# Mutants of a minibinder against SKP1-like protein 14

The target was SKP1-like protein 14 from Arabidopsis thaliana.

Target sequence: MSSNKIVLSSSDGESFEVEEAVARKLKIVEHMIEDDCVVTEVPLQNVTGKILSIVVEYCKKHVVDEESDEFKTWDEEFMKKFDQPTVFQLLLAANYLNIKGLLDLSAQTVADRIKDKTPEEIREIFNIENDFTPEEEAAVRKENAWAFE

Starting binder sequence: SRIERIEERIEQVKENAQNLFRVLKKYLQKMIRYVRENENDLSEEEKERKIENLRERHRELKEYLREIFREMIEELREEINQ

Structure prediction before any mutation:
């Protein structure tokens, strides 16, 4: 039987036709397939075409669920291609799509990249689209203060 | 001193993690608003299930990041003892 193809559609209207095995790396897609025997097109509302293309590239490399030093080296070189805003968007996409390998990789990359920066540099990098009120910001800081005590 | 610089690095990591968590909460809030305002073909019950799933994904993401930052801080604390 020839392989099934699944079309992943981004929030901004780009389409990516991939083998079913690749699409199954997105856990959200895998659950849809398991619940519905016929899945050919999956709209992804929270992922742009730019980010989705990167996600697809990662998933194609990792279609086999094995870990090796070759994959670790590839992952490190793969992530070096992206600036911090892109890595952050990959983190959000991996979380939304429930792609454990990419989530682990992007979370580690974000943490590694920000550990050497001043708080001022981080606020500049992340505050580009911040629209919290001072009260909302204070609430978030209070909610997360426990993490490091 | 070396110890003071390491302690300063620990505080910077904590502050940077807090800023990251603030941004993550902002994205969660935006996704929730989108569901409430734009997915009009979903029932109220379907919307609430989707929102709860978004909250669960957010919690899991925070747990991944917290573990990584805790490991970084512990490595820095071990450097104080060298």
């Amino acid at each position: 039987m020839s392989s099934n193809k699944i079309v992943l559609s981004s929030s901004d209207g780009e389409s990516f036709e991939v083998e079913e095995a690749v699409a199954r790396k997105l856990k959200i897609v895998e659950h849809m397939i398991e619940d519905d025997c016929v899945v050919t097109e999956v709209p992804l509302q929270n992922v742009t075409g730019k980010i989705l293309s990167i996600v697809v590239e990662y998933c194609k490399k990792h279609v086999v669920d094995e870990e090796s030093d070759e994959f670790k080296t590839w992952d490190e070189e793969f992530m070096k291609k992206f600036d911090q805003p892109t890595v952050f968007q990959l983190l959000l996409a991996a979380n939304y799509l429930n792609i454990k390998g990419l989530l682990d990789l992007s979370a580690q990359t974000v943490a590694d990249r920000i550990k050497d920066k001043t708080p001022e540099e981080i606020r500049e990098i992340f505050n580009i689209e911040n629209d919290f009120t001072p009260e909302e910001e204070a609430a978030v800081r209070k909610e997360n203060a426990w993490a490091f005590e | 001193s070396r110890i003071e610089r390491i302690e300063e690095r620990i505080e910077q990591v904590k502050e940077n993690a807090q800023n990251l968590f603030r941004v993550l909460k902002k994205y969660l809030q935006k996704m929730i608003r989108y569901v409430r305002e734009n997915e009009n073909d979903l029932s109220e019950e379907e919307k609430e299930r989707k929102i709860e799933n978004l909250r669960e994904r957010h919690r899991e993401l925070k747990e991944y990041l917290r573990e990584i930052f805790r490991e970084m801080i512990e490595e820095l604390r071990e450097e104080i003892n060298q």

All structures and effects on binding described here were computed, and would have to be checked by experiment.

## 1. Y27H+N53Y+M72F

In the starting binder, Y27 on helix 1 lay against target F88 and L92 and hydrogen-bonded to Q89. On helix 2, N53 had no lasting contact with the target, and M72 rested on target A111, D112 and K115.

Computed binding went up sharply, and this mutant became the working design. H27 retained only target L92, and F72 only K115, while Y53 reached target I28 and hydrogen-bonded to the backbone of Y96. The added aromatic contact is a plausible source of the gain, although N53Y was never tested alone.

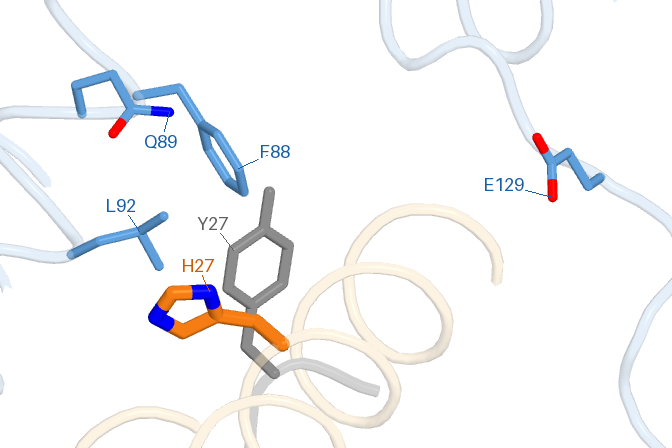
Y27H near target F88, Q89, L92 and E129, with the old side chain in gray, the new one in orange and target residues in blue. These views use one predicted model apiece and draw its polar contacts as dashes; only those that persist from model to model count as bonds in the text.

## 2. H27Y

This mutation returned tyrosine to binder position 27, where histidine touched only target L92. Predicted binding was essentially unchanged, and the working design kept H27.

Y27 regained target F88 but not the hydrogen bond to Q89. Either ring seemed adequate here, which suggests that the earlier gain came from one or both helix 2 mutations.

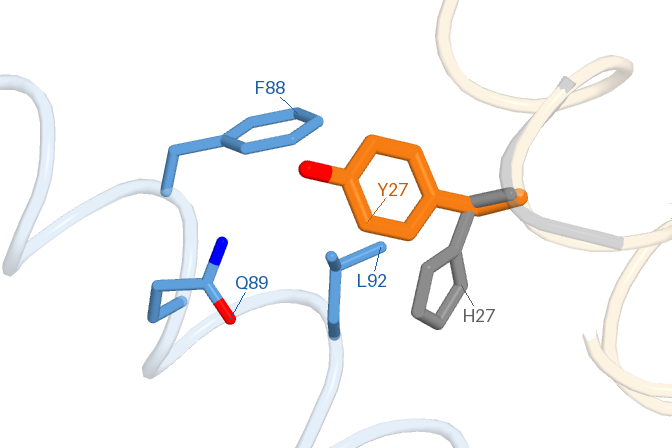
H27Y beside target F88, Q89 and L92.

## 3. R22M

Binder R22, on helix 1, contacted target F132 and formed a salt bridge with E137, while sitting near the positively charged R141. Methionine was expected to enhance affinity and was carried forward.

M22 settled among target I128, F132, E137 and V140, and binder N19 gained a hydrogen bond to target R141. A flexible, uncharged side chain probably suited this largely hydrophobic patch and relieved repulsion from R141, outweighing the lost salt bridge.

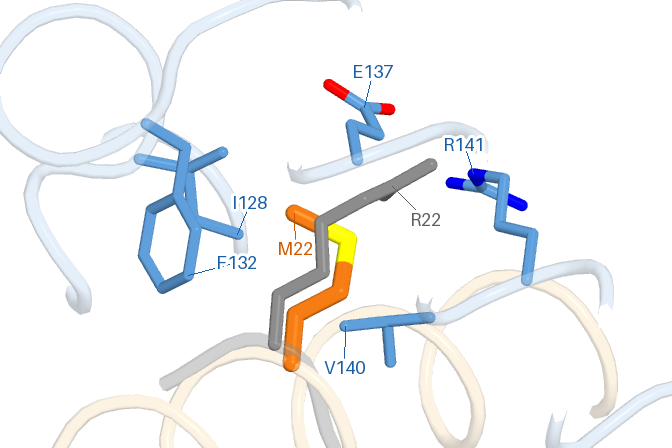
R22M among target I128, F132, E137, V140 and R141.

## 4. N19L

One helical turn away, binder N19 hydrogen-bonded to target R123 and R141. Its replacement by leucine was predicted to be advantageous, and L19 joined the working design.

Leucine gave up both bonds and nestled against target P119, I122, R123 and I128. Nearby, binder Q18 shifted from target R141 to N144. L19 and M22 probably covered one continuous nonpolar surface, whose burial may be worth more than hydrogen bonds that water can also supply.

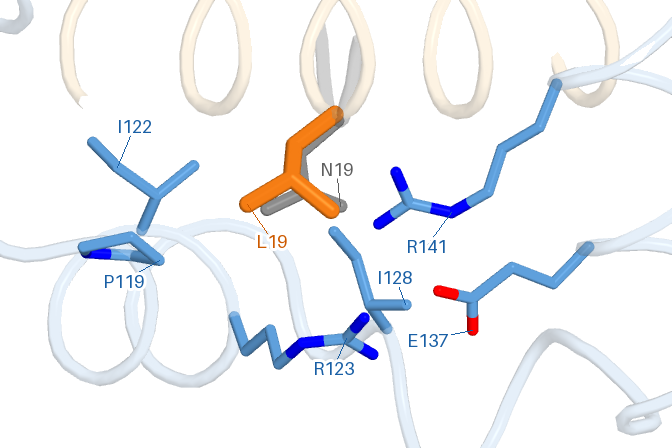
N19L with target P119, I122, R123, I128, E137 and R141.

## 5. K14L

On helix 1, binder K14 leaned on F148, near the target's C-terminus. With leucine in its place, computed binding stayed about level, and the mutation was not kept.

L14 touched the same ring, while binder Q12 rearranged its contacts and Q18 lost target N144. The aliphatic part of lysine may already have provided what this contact needed.

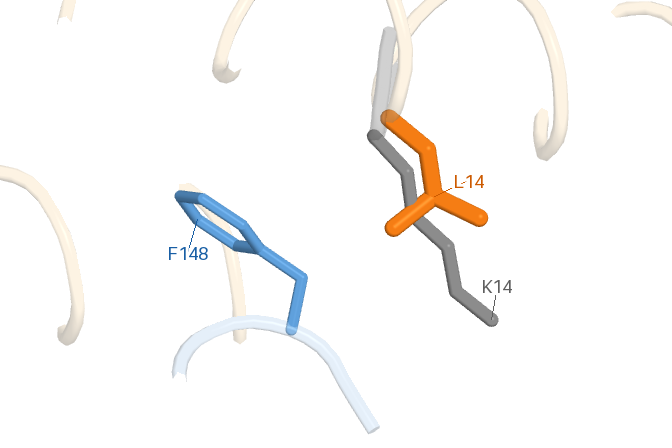
K14L next to target F148.

## 6. E63V

Binder E63, on helix 2, only grazed target W146. Valine was predicted to be tolerated, without benefit, so E63 remained.

V63 made equally little contact with the tryptophan. The position probably lay too far toward the edge of the interface for its charge or hydrophobicity to matter much.

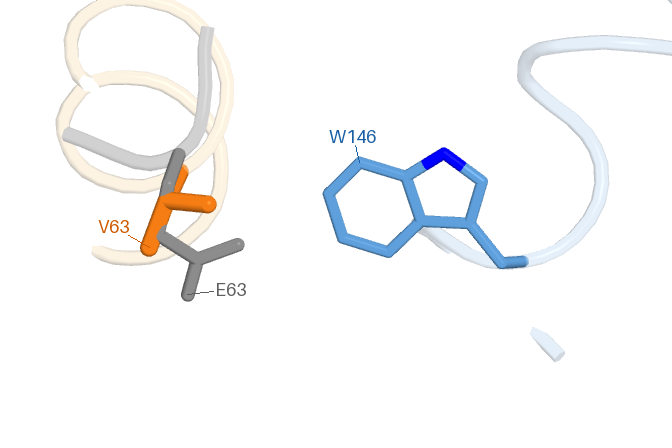
E63V near target W146.

## 7. Q18M+K26R+R66K

On helix 1, binder Q18 touched target N144 and bonded to its backbone, while K26 engaged the target's D131 backbone, F132 ring and E136 carboxylate. On helix 2, R66 lay along target W146, A147 and F148 and bonded to the A147 backbone. The combination was expected neither to help nor to hurt, and was set aside.

M18 contacted target R141, N144 and F148 without the hydrogen bond, and R26 reproduced the lysine's interactions. K66 lost target F148 and the backbone bond but gained a bond to N144. These exchanges may have been individually neutral or may have cancelled out.

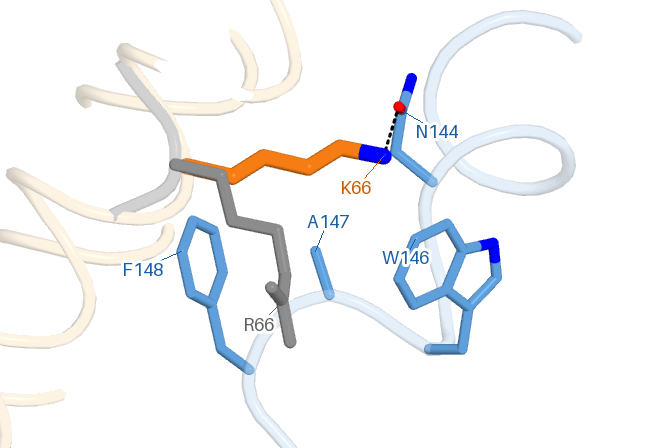
R66K alongside target N144, W146, A147 and F148.

## 8. K50R+Y53W+L65W

All three positions were on binder helix 2. K50 skimmed target Q45 and Y96, Y53 contacted target I28 and Y96 and bonded to the latter's backbone, and L65 sat on target A107. Predicted binding was greatly reduced, and the working design stayed as it was.

R50 hydrogen-bonded to target Y96, whereas W53 kept both neighbors but lost the backbone bond. W65 spread across target L91, A107 and V110 and bonded to the A107 backbone. Elsewhere, binder L24, K25 and L54 lost contact with target F88, V140 and Y96, respectively. Bulky tryptophans may have disturbed the seating of both helices, and the missing tyrosine hydroxyl may have contributed, but no single mutation could be blamed.

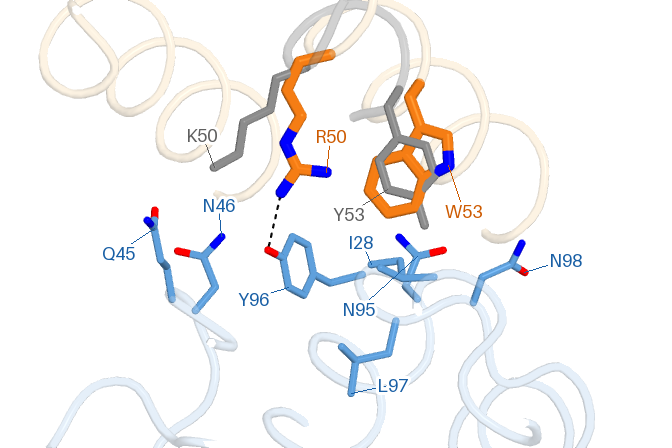
Y53W and K50R with target I28, Q45, N46 and N95 through N98.

## 9. R57K

Binder R57, on helix 2, formed a hydrogen-bond network with target N95 and N98, including a bond from its own backbone to N95. Lysine left predicted affinity about the same and was not adopted.

K57 still bonded to both asparagines and preserved the backbone interaction. Another long, positively charged side chain could apparently serve much the same purpose.

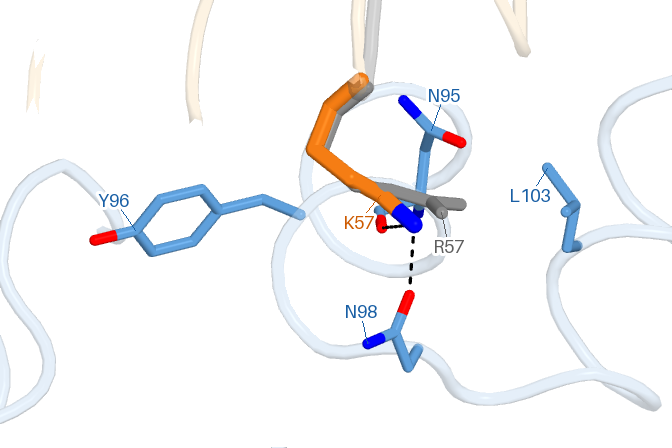
R57K near target N95, Y96, N98 and L103.

## 10. K25H+L61Y

Binder K25, on helix 1, touched target V140 and formed a salt bridge with E143. L61, on helix 2, fitted against target L91 and N95. Computed binding went down for this mutant, and neither mutation was retained.

H25 stayed on target V140 but replaced the salt bridge with a hydrogen bond. Y61 kept target N95 and exchanged L91 for L103. Weaker charge pairing, a poor fit of the larger ring, or both could account for the decline.

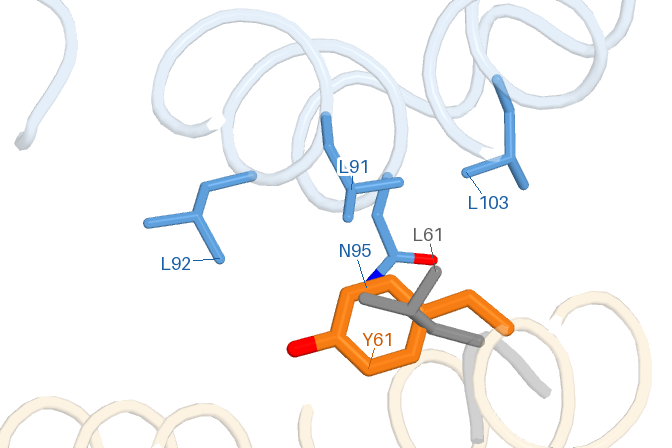
L61Y among target L91, L92, N95 and L103.

## 11. N16L

On helix 1, binder N16 hydrogen-bonded to the backbone of target I114 and K117 and touched I122. Leucine was predicted to be damaging, so the asparagine stayed.

L16 contacted target I114, K115, P119 and I122, but its side chain could form neither bond. It probably covered backbone polar groups, where a target helix gives way to a loop, without offering them a partner. By contrast, the same substitution at binder position 19 had removed bonds to arginines, whose flexible side chains can more readily turn to water.

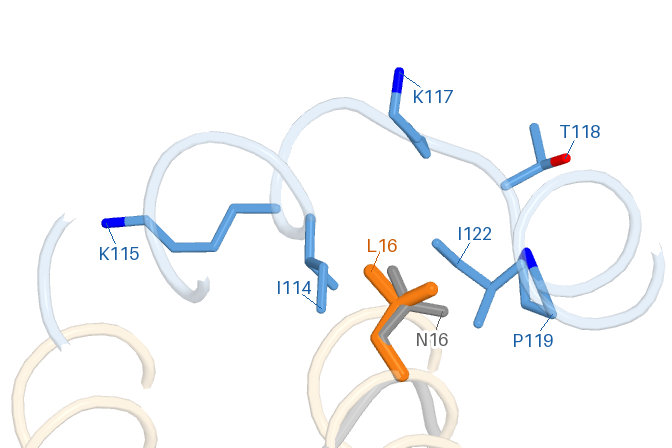
N16L beside target I114, K115, K117, T118, P119 and I122.

## 12. K26R+Y64L

Binder K26 bonded to the backbone of target D131, lay on F132 and paired with E136. On helix 2, Y64 hydrogen-bonded to target D104 and touched both D104 and A107. Predicted binding was slightly improved, and both mutations entered the working design.

R26 again matched the lysine's contacts, while L64 left target D104 to rest on L103 and A107. A better nonpolar fit at position 64 is a reasonable explanation for the small gain, but neither mutation was tested separately.

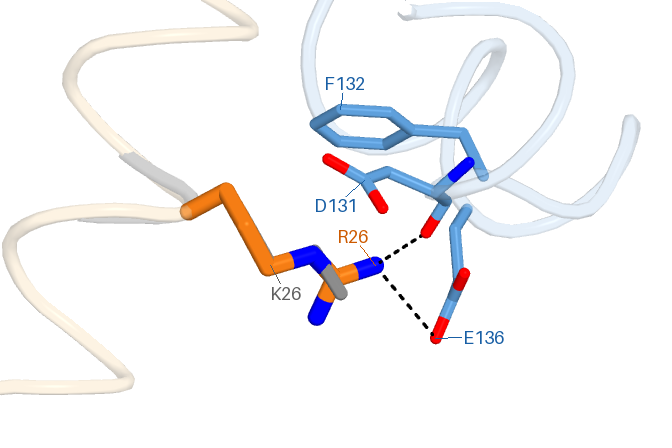
K26R with target D131, F132 and E136.

## 13. F21S+Y34S+R57T

On helix 1, binder F21 rested on target N144, and Y34 brushed target Q45. On helix 2, R57 held its hydrogen bonds to target N95 and N98. The three smaller residues together were predicted to be tolerated, with no clear gain, and were not carried forward.

S21 hydrogen-bonded to target N144, S34 had no persistent partner, and T57 kept only the bond from its own backbone to target N95. The larger side chains may have contributed little, or new bonds from binder K14 to the backbone of target A147 and E149 may have offset their loss.

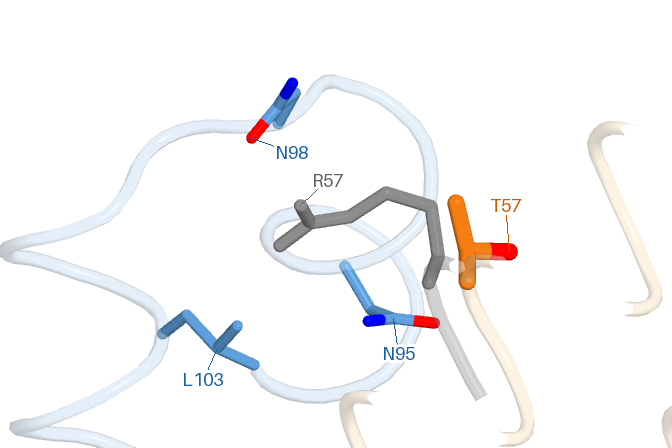
R57T near target N95, N98 and L103.

## 14. K62N+I73Y

On helix 2, binder K62 hydrogen-bonded to target N144, and I73 contacted target F148. Computed binding hardly moved, and the working design was left unaltered.

The shorter N62 scarcely reached target N144, whereas Y73 kept target F148 and added a bond to the A147 backbone, as did binder R70. Gains near the target's C-terminus may have balanced the lost bond.

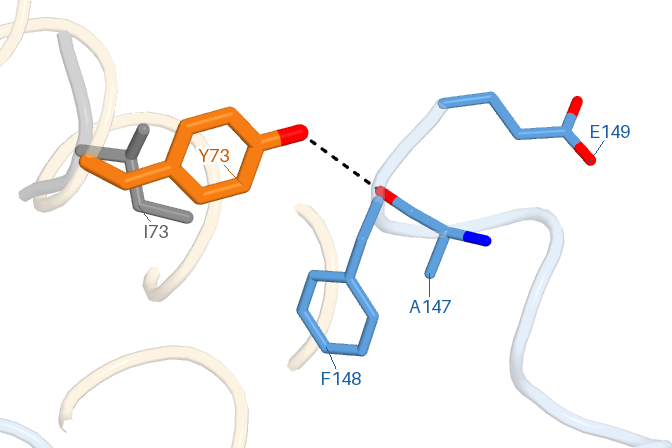
I73Y beside target A147, F148 and E149.

## The final design and what the predictions favor

The best design overall was mutant 12, which carried N19L+R22M+K26R+Y27H+N53Y+Y64L+M72F. Its predicted binding was far better than that of the starting binder, and its interface was modelled with confidence.

Final binder sequence: SRIERIEERIEQVKENAQLLFMVLKRHLQKMIRYVRENENDLSEEEKERKIEYLRERHRELKELLREIFREFIEELREEINQ

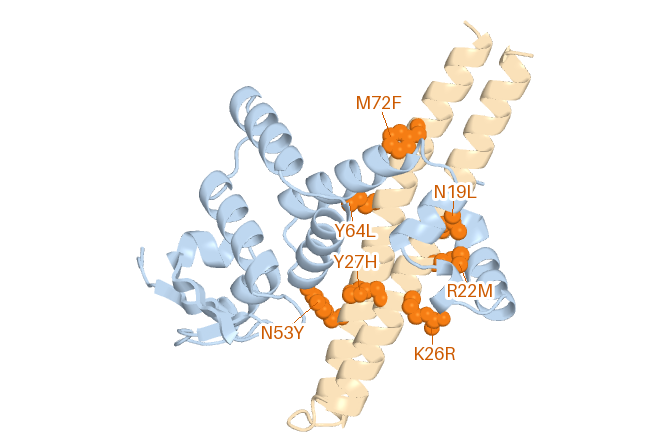
The final complex, with the target in pale blue, the binder in pale orange and side chains that differ from the start as orange spheres.

On binder helix 1, the predictions favor nonpolar side chains at positions 19 and 22, here leucine and methionine, over the target surface formed by P119, I122, I128, F132 and V140. Binder L20, V23 and L24 continued this hydrophobic face toward target V110 and F88. Beside it, position 16 is best served by a side chain that can bond to the target backbone, as asparagine did. Lysine or arginine at 26 paired with target E136, and either histidine or tyrosine suited 27.

On helix 2, where the evidence came mostly from combined mutations, the predictions favor tyrosine at 53 against target I28 and Y96, and leucines at 61, 64 and 65 facing target L91, L103 and A107. Binder F69, F72 and I73 extended the nonpolar contact toward target A111 and F148. The substitutions tried at binder positions 14, 57 and 63 made little computed difference.

The predictions argue against trading the backbone bonds of binder N16 for hydrophobic contact. They also disfavor the combinations that put tryptophans at 53 and 65, or that placed tyrosine at 61 while removing the salt bridge from binder K25 to target E143.